A minibinder for a cyclic phosphodiesterase-like protein

The starting design is a 77-residue minibinder that rests its third and fourth helices and its C-terminal loop against a cyclic phosphodiesterase-like protein from Balneolaceae, mostly on the target's loops. All structures and outcomes here are model predictions, not experimental measurements.

Target sequence: MEKPVTYSLWLEPTGDVAYKLQQRIKDLSKKHDTPVFSPHVTLLGGLTASKTELVALTNTLVSSAPPFDLTLTKAGYRNTYYQSLFIHVAQNEGLTNLHSNACRLFDCPDEYKNEYMPHLSLLYGDLSQQQKERILNKIGREFYIQFVAKKVVLLQTDGKPKEWKKIHTAMFKEK

Starting design: LVRKFLEFAAQQGARPAEETEAAFRKYAAKLEALGDRVSPEQLSDYAFEAFSRMTREDQRIFAKFAFREFGLNLYQH

Helix 3 of the binder stretches from target Tyr81 and Asp126 to target Pro4, while helix 4 meets target Thr48, Pro109 and Glu111. The terminal loop pairs with the backbone of target Gly45 and ends against target Tyr82 and Trp164. Each mutant of the binder is compared with the baseline, the best design so far.

Tyr75Glu, in the terminal loop, is far inferior by the score. The tyrosine lies against target Tyr112 and makes the backbone hydrogen bond to target Gly45. Glutamate replaces its ring with a flexible, charged side chain, but the mutant cannot be placed reliably, so the cause remains open.

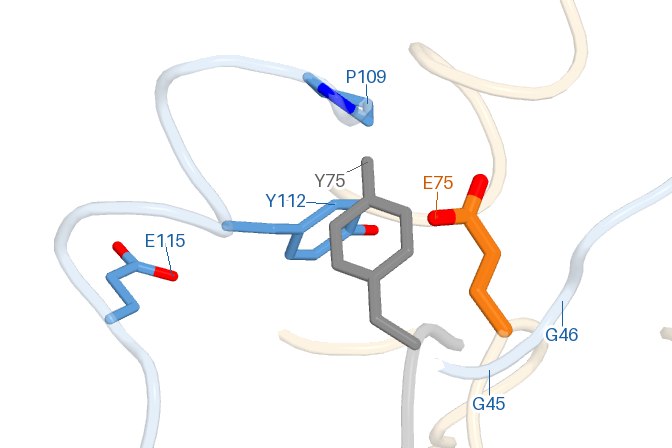
Tyr75Glu near target Gly45 and Tyr112, with the old side chain gray, the new one orange and target residues blue. In every panel, a dashed line is a polar contact in that particular model; the text follows the consensus of the predictions, so the two can differ.

Tyr75Pro also scores as far inferior. Proline lacks an amide hydrogen and restricts the backbone, which might disturb the pairing with target Gly45, although there is no dependable pose to confirm this.

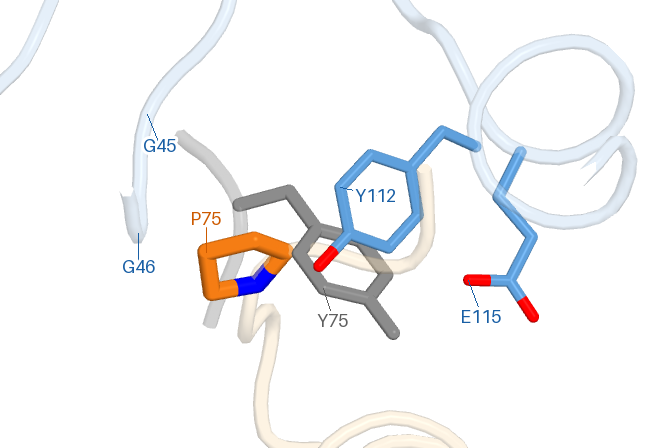
Tyr75Pro laid onto the baseline pose, beside target Gly45 and Tyr112.

His77Met, at the binder's last residue, leaves the score about level and is not kept. Methionine still touches target Tyr82, but lacks histidine's contact with target Trp164 and its backbone hydrogen bond to target His119. The contacts do not explain why these losses cost so little.

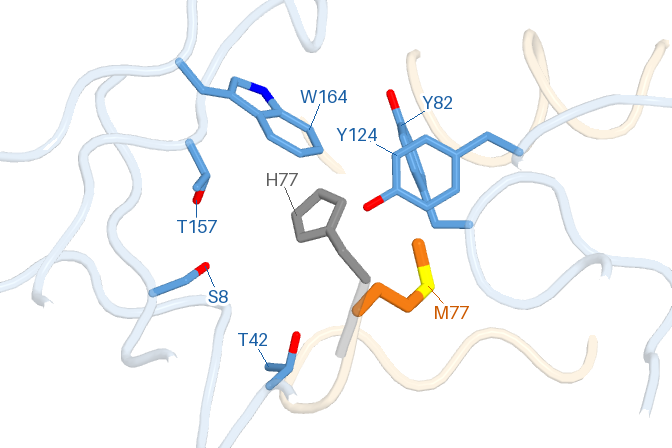
His77Met with target Tyr82, Thr157 and Trp164.

Glu41Asp, in helix 3, gives a far inferior score. The glutamate leans on target Tyr81, forms a salt bridge with target Lys160 and bonds through its backbone to target Asp126, despite their like charges. Aspartate holds the charge closer to the backbone and might sharpen that repulsion, but its placement is uncertain.

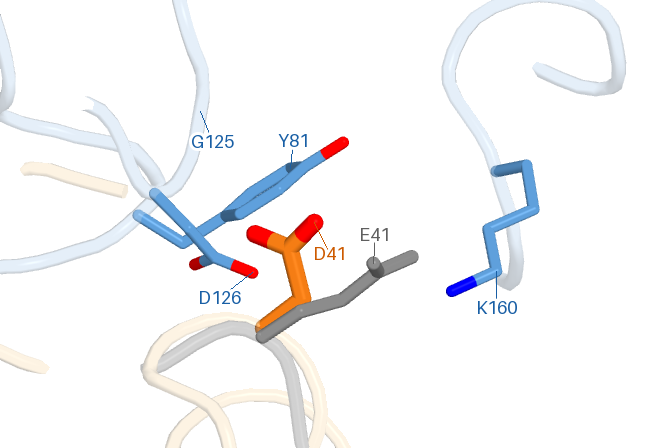
Glu41Asp laid onto the baseline pose, near target Tyr81, Asp126 and Lys160.

The loop mutant Asn73Glu is inferior by the score. Asparagine only grazes target Gln83 and Glu115. A new negative charge beside that glutamate may be unwelcome, though the mutant has no trustworthy pose in which to check.

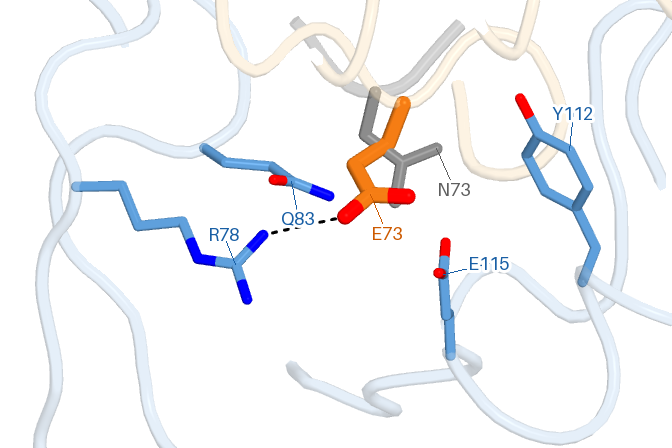
Asn73Glu among target Arg78, Gln83, Tyr112 and Glu115.

Ser52Lys, in helix 3, is far superior by the score and becomes the baseline. Serine touches only target Pro4. Lysine keeps that contact, hydrogen-bonds to the proline's backbone, reaches target Thr6 and forms a salt bridge with target Asp158. Its length and positive tip seem to suit this patch, even with target Lys3 nearby. Elsewhere, binder Asp45 gains a hydrogen bond to target Tyr82.

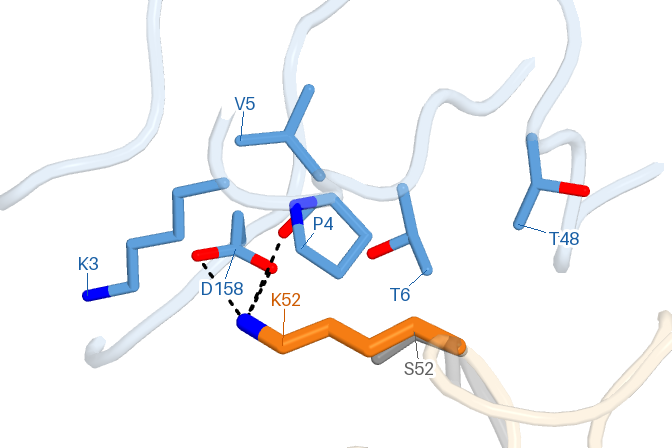
Ser52Lys with target Lys3, Pro4, Thr6 and Asp158.

Combining Lys52Trp with Ala63Asn, in helix 4, yields a far inferior score. Tryptophan retains only the contact with target Pro4, while asparagine meets target Tyr112 where alanine had no steady partner. Losing lysine's salt bridge and hydrogen bond is a plausible cause, but the two mutations cannot be judged separately.

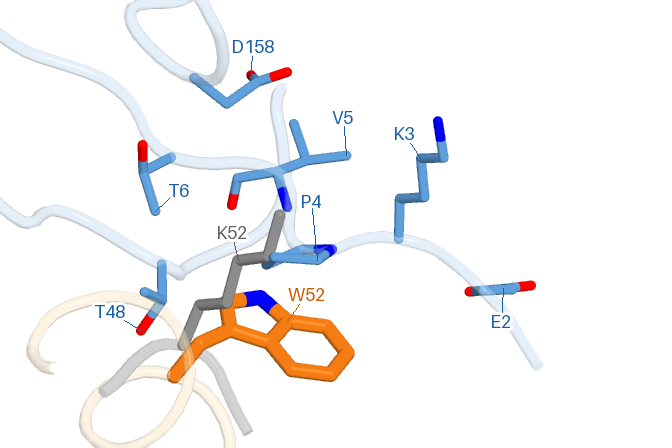
Lys52Trp beside target Pro4, Thr6 and Asp158.

With Phe67Trp, in helix 4, the score is inferior. Both rings rest on target Glu115, and tryptophan adds a hydrogen bond to it and a contact with target Arg78. However, binder Gln76 and Asp45 lose hydrogen bonds to target Glu115 and Tyr82, respectively. The larger ring may gain locally at the expense of other positions.

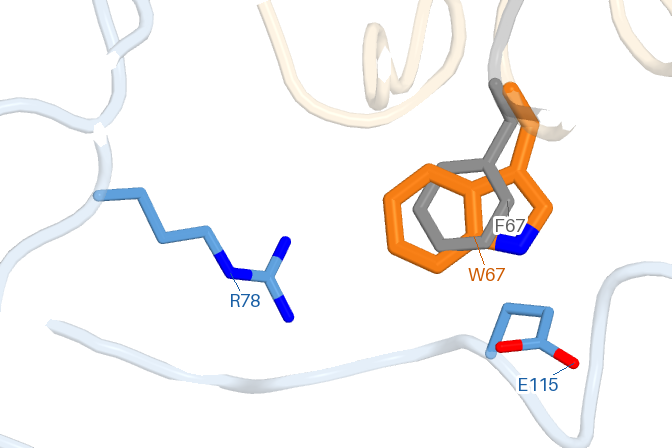
Phe67Trp with target Arg78 and Glu115.

Arg60Glu and Phe67Tyr, made together in helix 4, are inferior by the score. Position 60 stays on target Pro109, but its salt bridge with target Asp107 turns into a meeting of two negative charges. Tyrosine touches target Glu115 as phenylalanine does. The charge reversal is the likelier cause, though it is not tested alone.

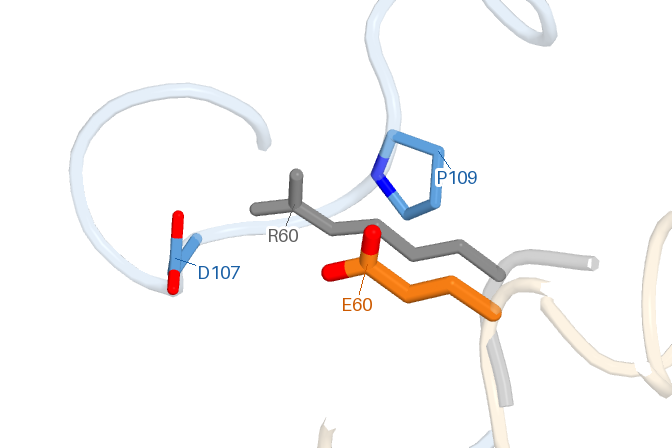
Arg60Glu next to target Asp107 and Pro109.

In the terminal loop, Gln76Met scores as inferior. Glutamine hydrogen-bonds to the backbones of target Glu115 and Met117. Methionine lies against target Thr42 and Tyr116 but makes neither bond, suggesting that this stretch of target backbone prefers a polar partner.

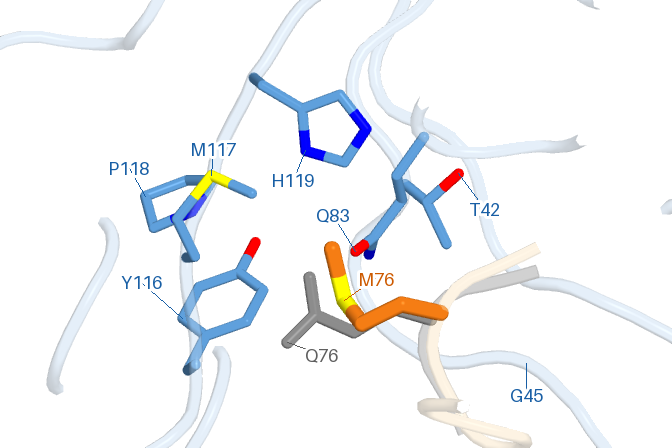
Gln76Met among target Thr42, Tyr116 and Met117.

Gln76Leu is likewise inferior by the score. Leucine fits against target Thr42, Tyr116, Met117 and His119, and its backbone bonds to target Gln83. Both nonpolar replacements find surface to touch, yet this apparently does not repay the loss of the amide's hydrogen bonds.

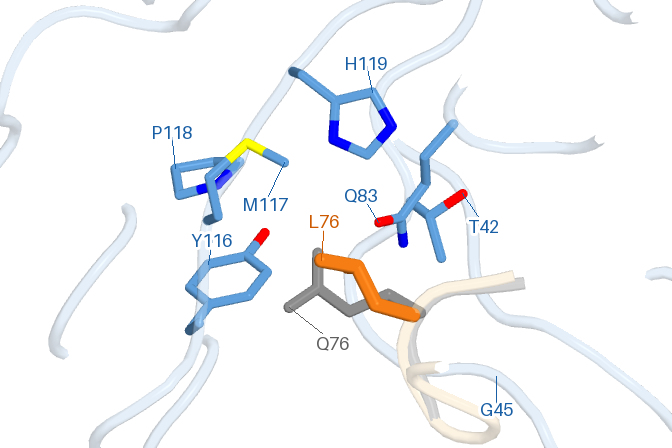
Gln76Leu with target Thr42, Gln83, Tyr116, Met117 and His119.

Phe51Val, in helix 3, produces a far inferior score. The phenyl ring covers target Gly46, whereas valine makes no lasting contact with the target. Glycine leaves its backbone open to a broad, flat side chain, and valine is probably too short to reach it.

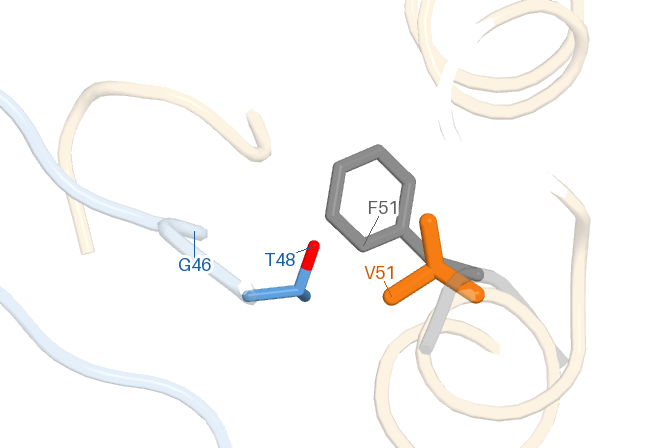
Phe51Val opposite target Gly46 and Thr48.

Glu41Lys scores about the same as the baseline, so glutamate stays. Lysine preserves the contact with target Tyr81 and the backbone bond to target Asp126. The salt bridge with target Lys160 disappears, but so does the like-charge pairing with Asp126, and the two effects may cancel. Given the aspartate result, length seems to matter more here than charge.

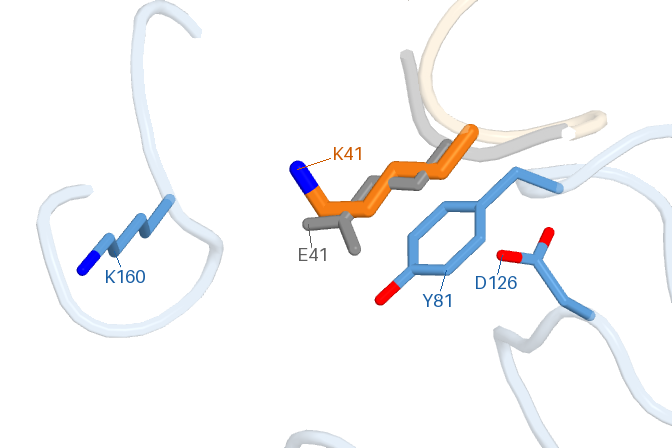
Glu41Lys near target Tyr81, Asp126 and Lys160.

His77Arg is superior by the score and joins Lys52 in the baseline. Like histidine, arginine lies against target Tyr82 and Trp164, and it adds a hydrogen bond to the backbone of target Thr157. Its own backbone bond shifts from target Ser8 to His119. The advantage may come from a long side chain that suits aromatic neighbors and also donates hydrogen bonds, which methionine cannot do.

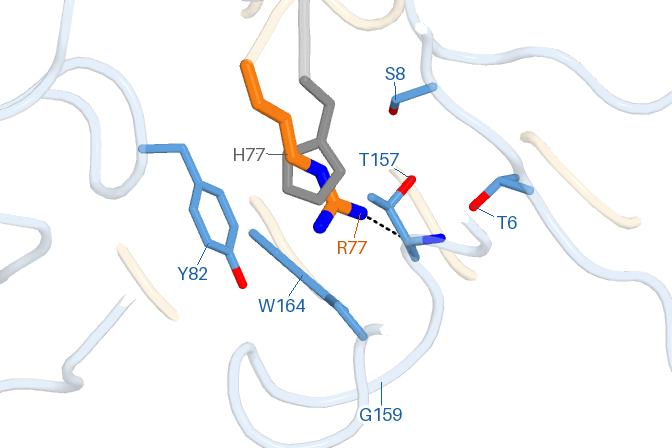
His77Arg with target Ser8, Tyr82, Thr157 and Trp164.

The double mutant Phe51Ala with Ala63Met is far inferior by the score. Alanine at 51 loses touch with target Gly46, and methionine reaches that glycine from helix 4 instead. The effects are not separated, but the result agrees with Phe51Val and suggests that a methionine from another direction cannot stand in for the ring.

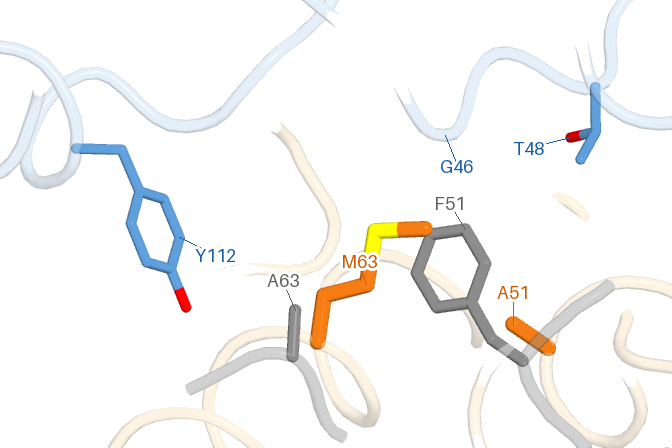
Phe51Ala and Ala63Met near target Gly46, Thr48 and Tyr112.

Pro40Leu in helix 3, paired with Arg60Lys in helix 4, gives a superior score, and both enter the baseline. Leucine keeps proline's contacts with target Thr80, Tyr81 and Asp126 and extends to target Asn79. It also makes a backbone hydrogen bond to Asp126, perhaps using the amide hydrogen that proline lacks. Lysine retains the salt bridge with target Asp107 and the contact with target Pro109, but drops arginine's bond to the Asp107 backbone. Neither mutation can be credited alone.

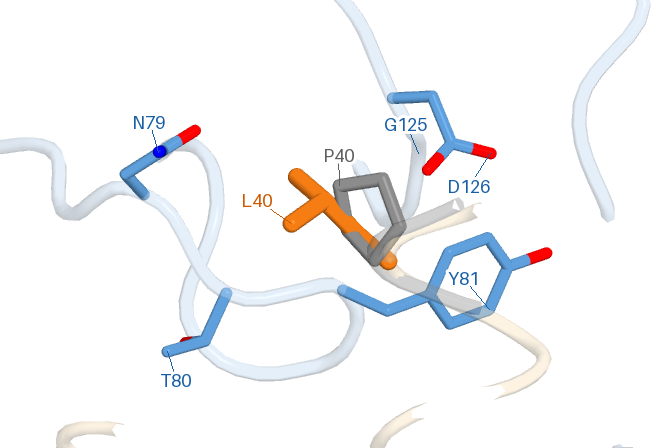
Pro40Leu beside target Asn79, Thr80, Tyr81 and Asp126.

Tyr75Asp makes little difference to the score and is not carried forward. Aspartate touches target Gly45 and Tyr112, but lacks tyrosine's backbone bond to Gly45 and its contacts with target Cys108 and Pro109. New contacts from binder Phe51 and Gln59 to target Thr48 may compensate. The contrast with Tyr75Glu could reflect either the shorter side chain or the changed baseline.

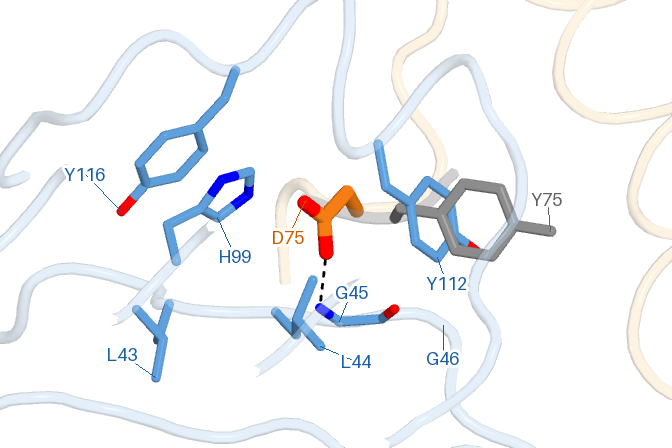
Tyr75Asp among target Leu44, Gly45, Gly46 and Tyr112.

By the score, Lys52Ile is inferior. Isoleucine still meets target Pro4 and Thr6, but can form neither the bond to the Pro4 backbone nor the salt bridge with target Asp158. Because those packing contacts survive, this single mutation points to lysine's charged tip as an important part of its contribution.

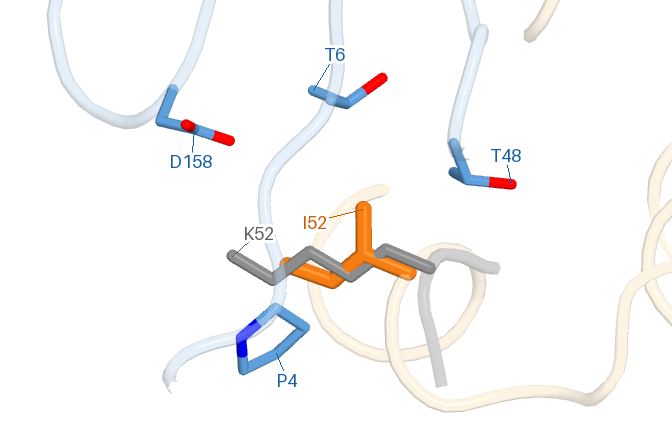
Lys52Ile with target Pro4, Thr6 and Asp158.

The best design overall carries Pro40Leu, Ser52Lys, Arg60Lys and His77Arg. It is far superior to the start by the score, and its interface is predicted with confidence.

Final design: LVRKFLEFAAQQGARPAEETEAAFRKYAAKLEALGDRVSLEQLSDYAFEAFKRMTREDQKIFAKFAFREFGLNLYQR

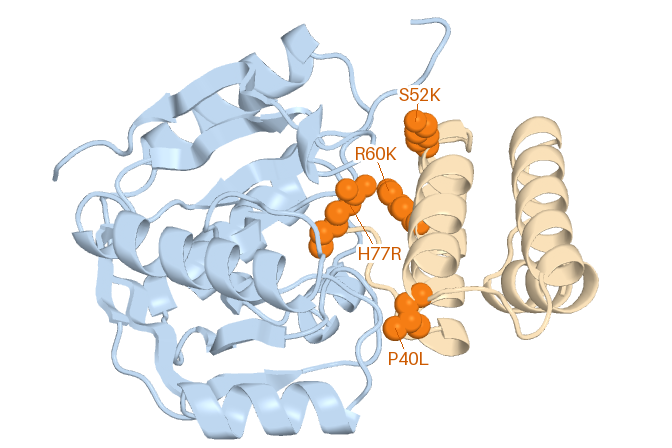
The final complex, with the target pale blue, the binder pale orange and side chains that differ from the start as orange spheres.

Against this target, the predictions favor positive side chains facing the acidic loop residues: lysine at binder position 52 for target Asp158, and lysine or arginine at 60 for target Asp107. They favor phenylalanine at 51 over target Gly46, glutamine at 76 to bond with the backbone of target Met117, and arginine at 77 to lie against target Tyr82 and Trp164 while reaching the Thr157 backbone. Leucine at 40, beside target Thr80 and Tyr81, is favored together with Lys60.

Binder position 41 accepts a long side chain of either charge, but fares poorly with aspartate. Position 75 holds tyrosine and tolerates aspartate in the final design, whereas glutamate and proline fare badly in the starting one. The predictions also argue against small residues at 51, nonpolar residues at 52 or 76, tryptophan at 67, glutamate at 73 and, less certainly, a negative charge at 60.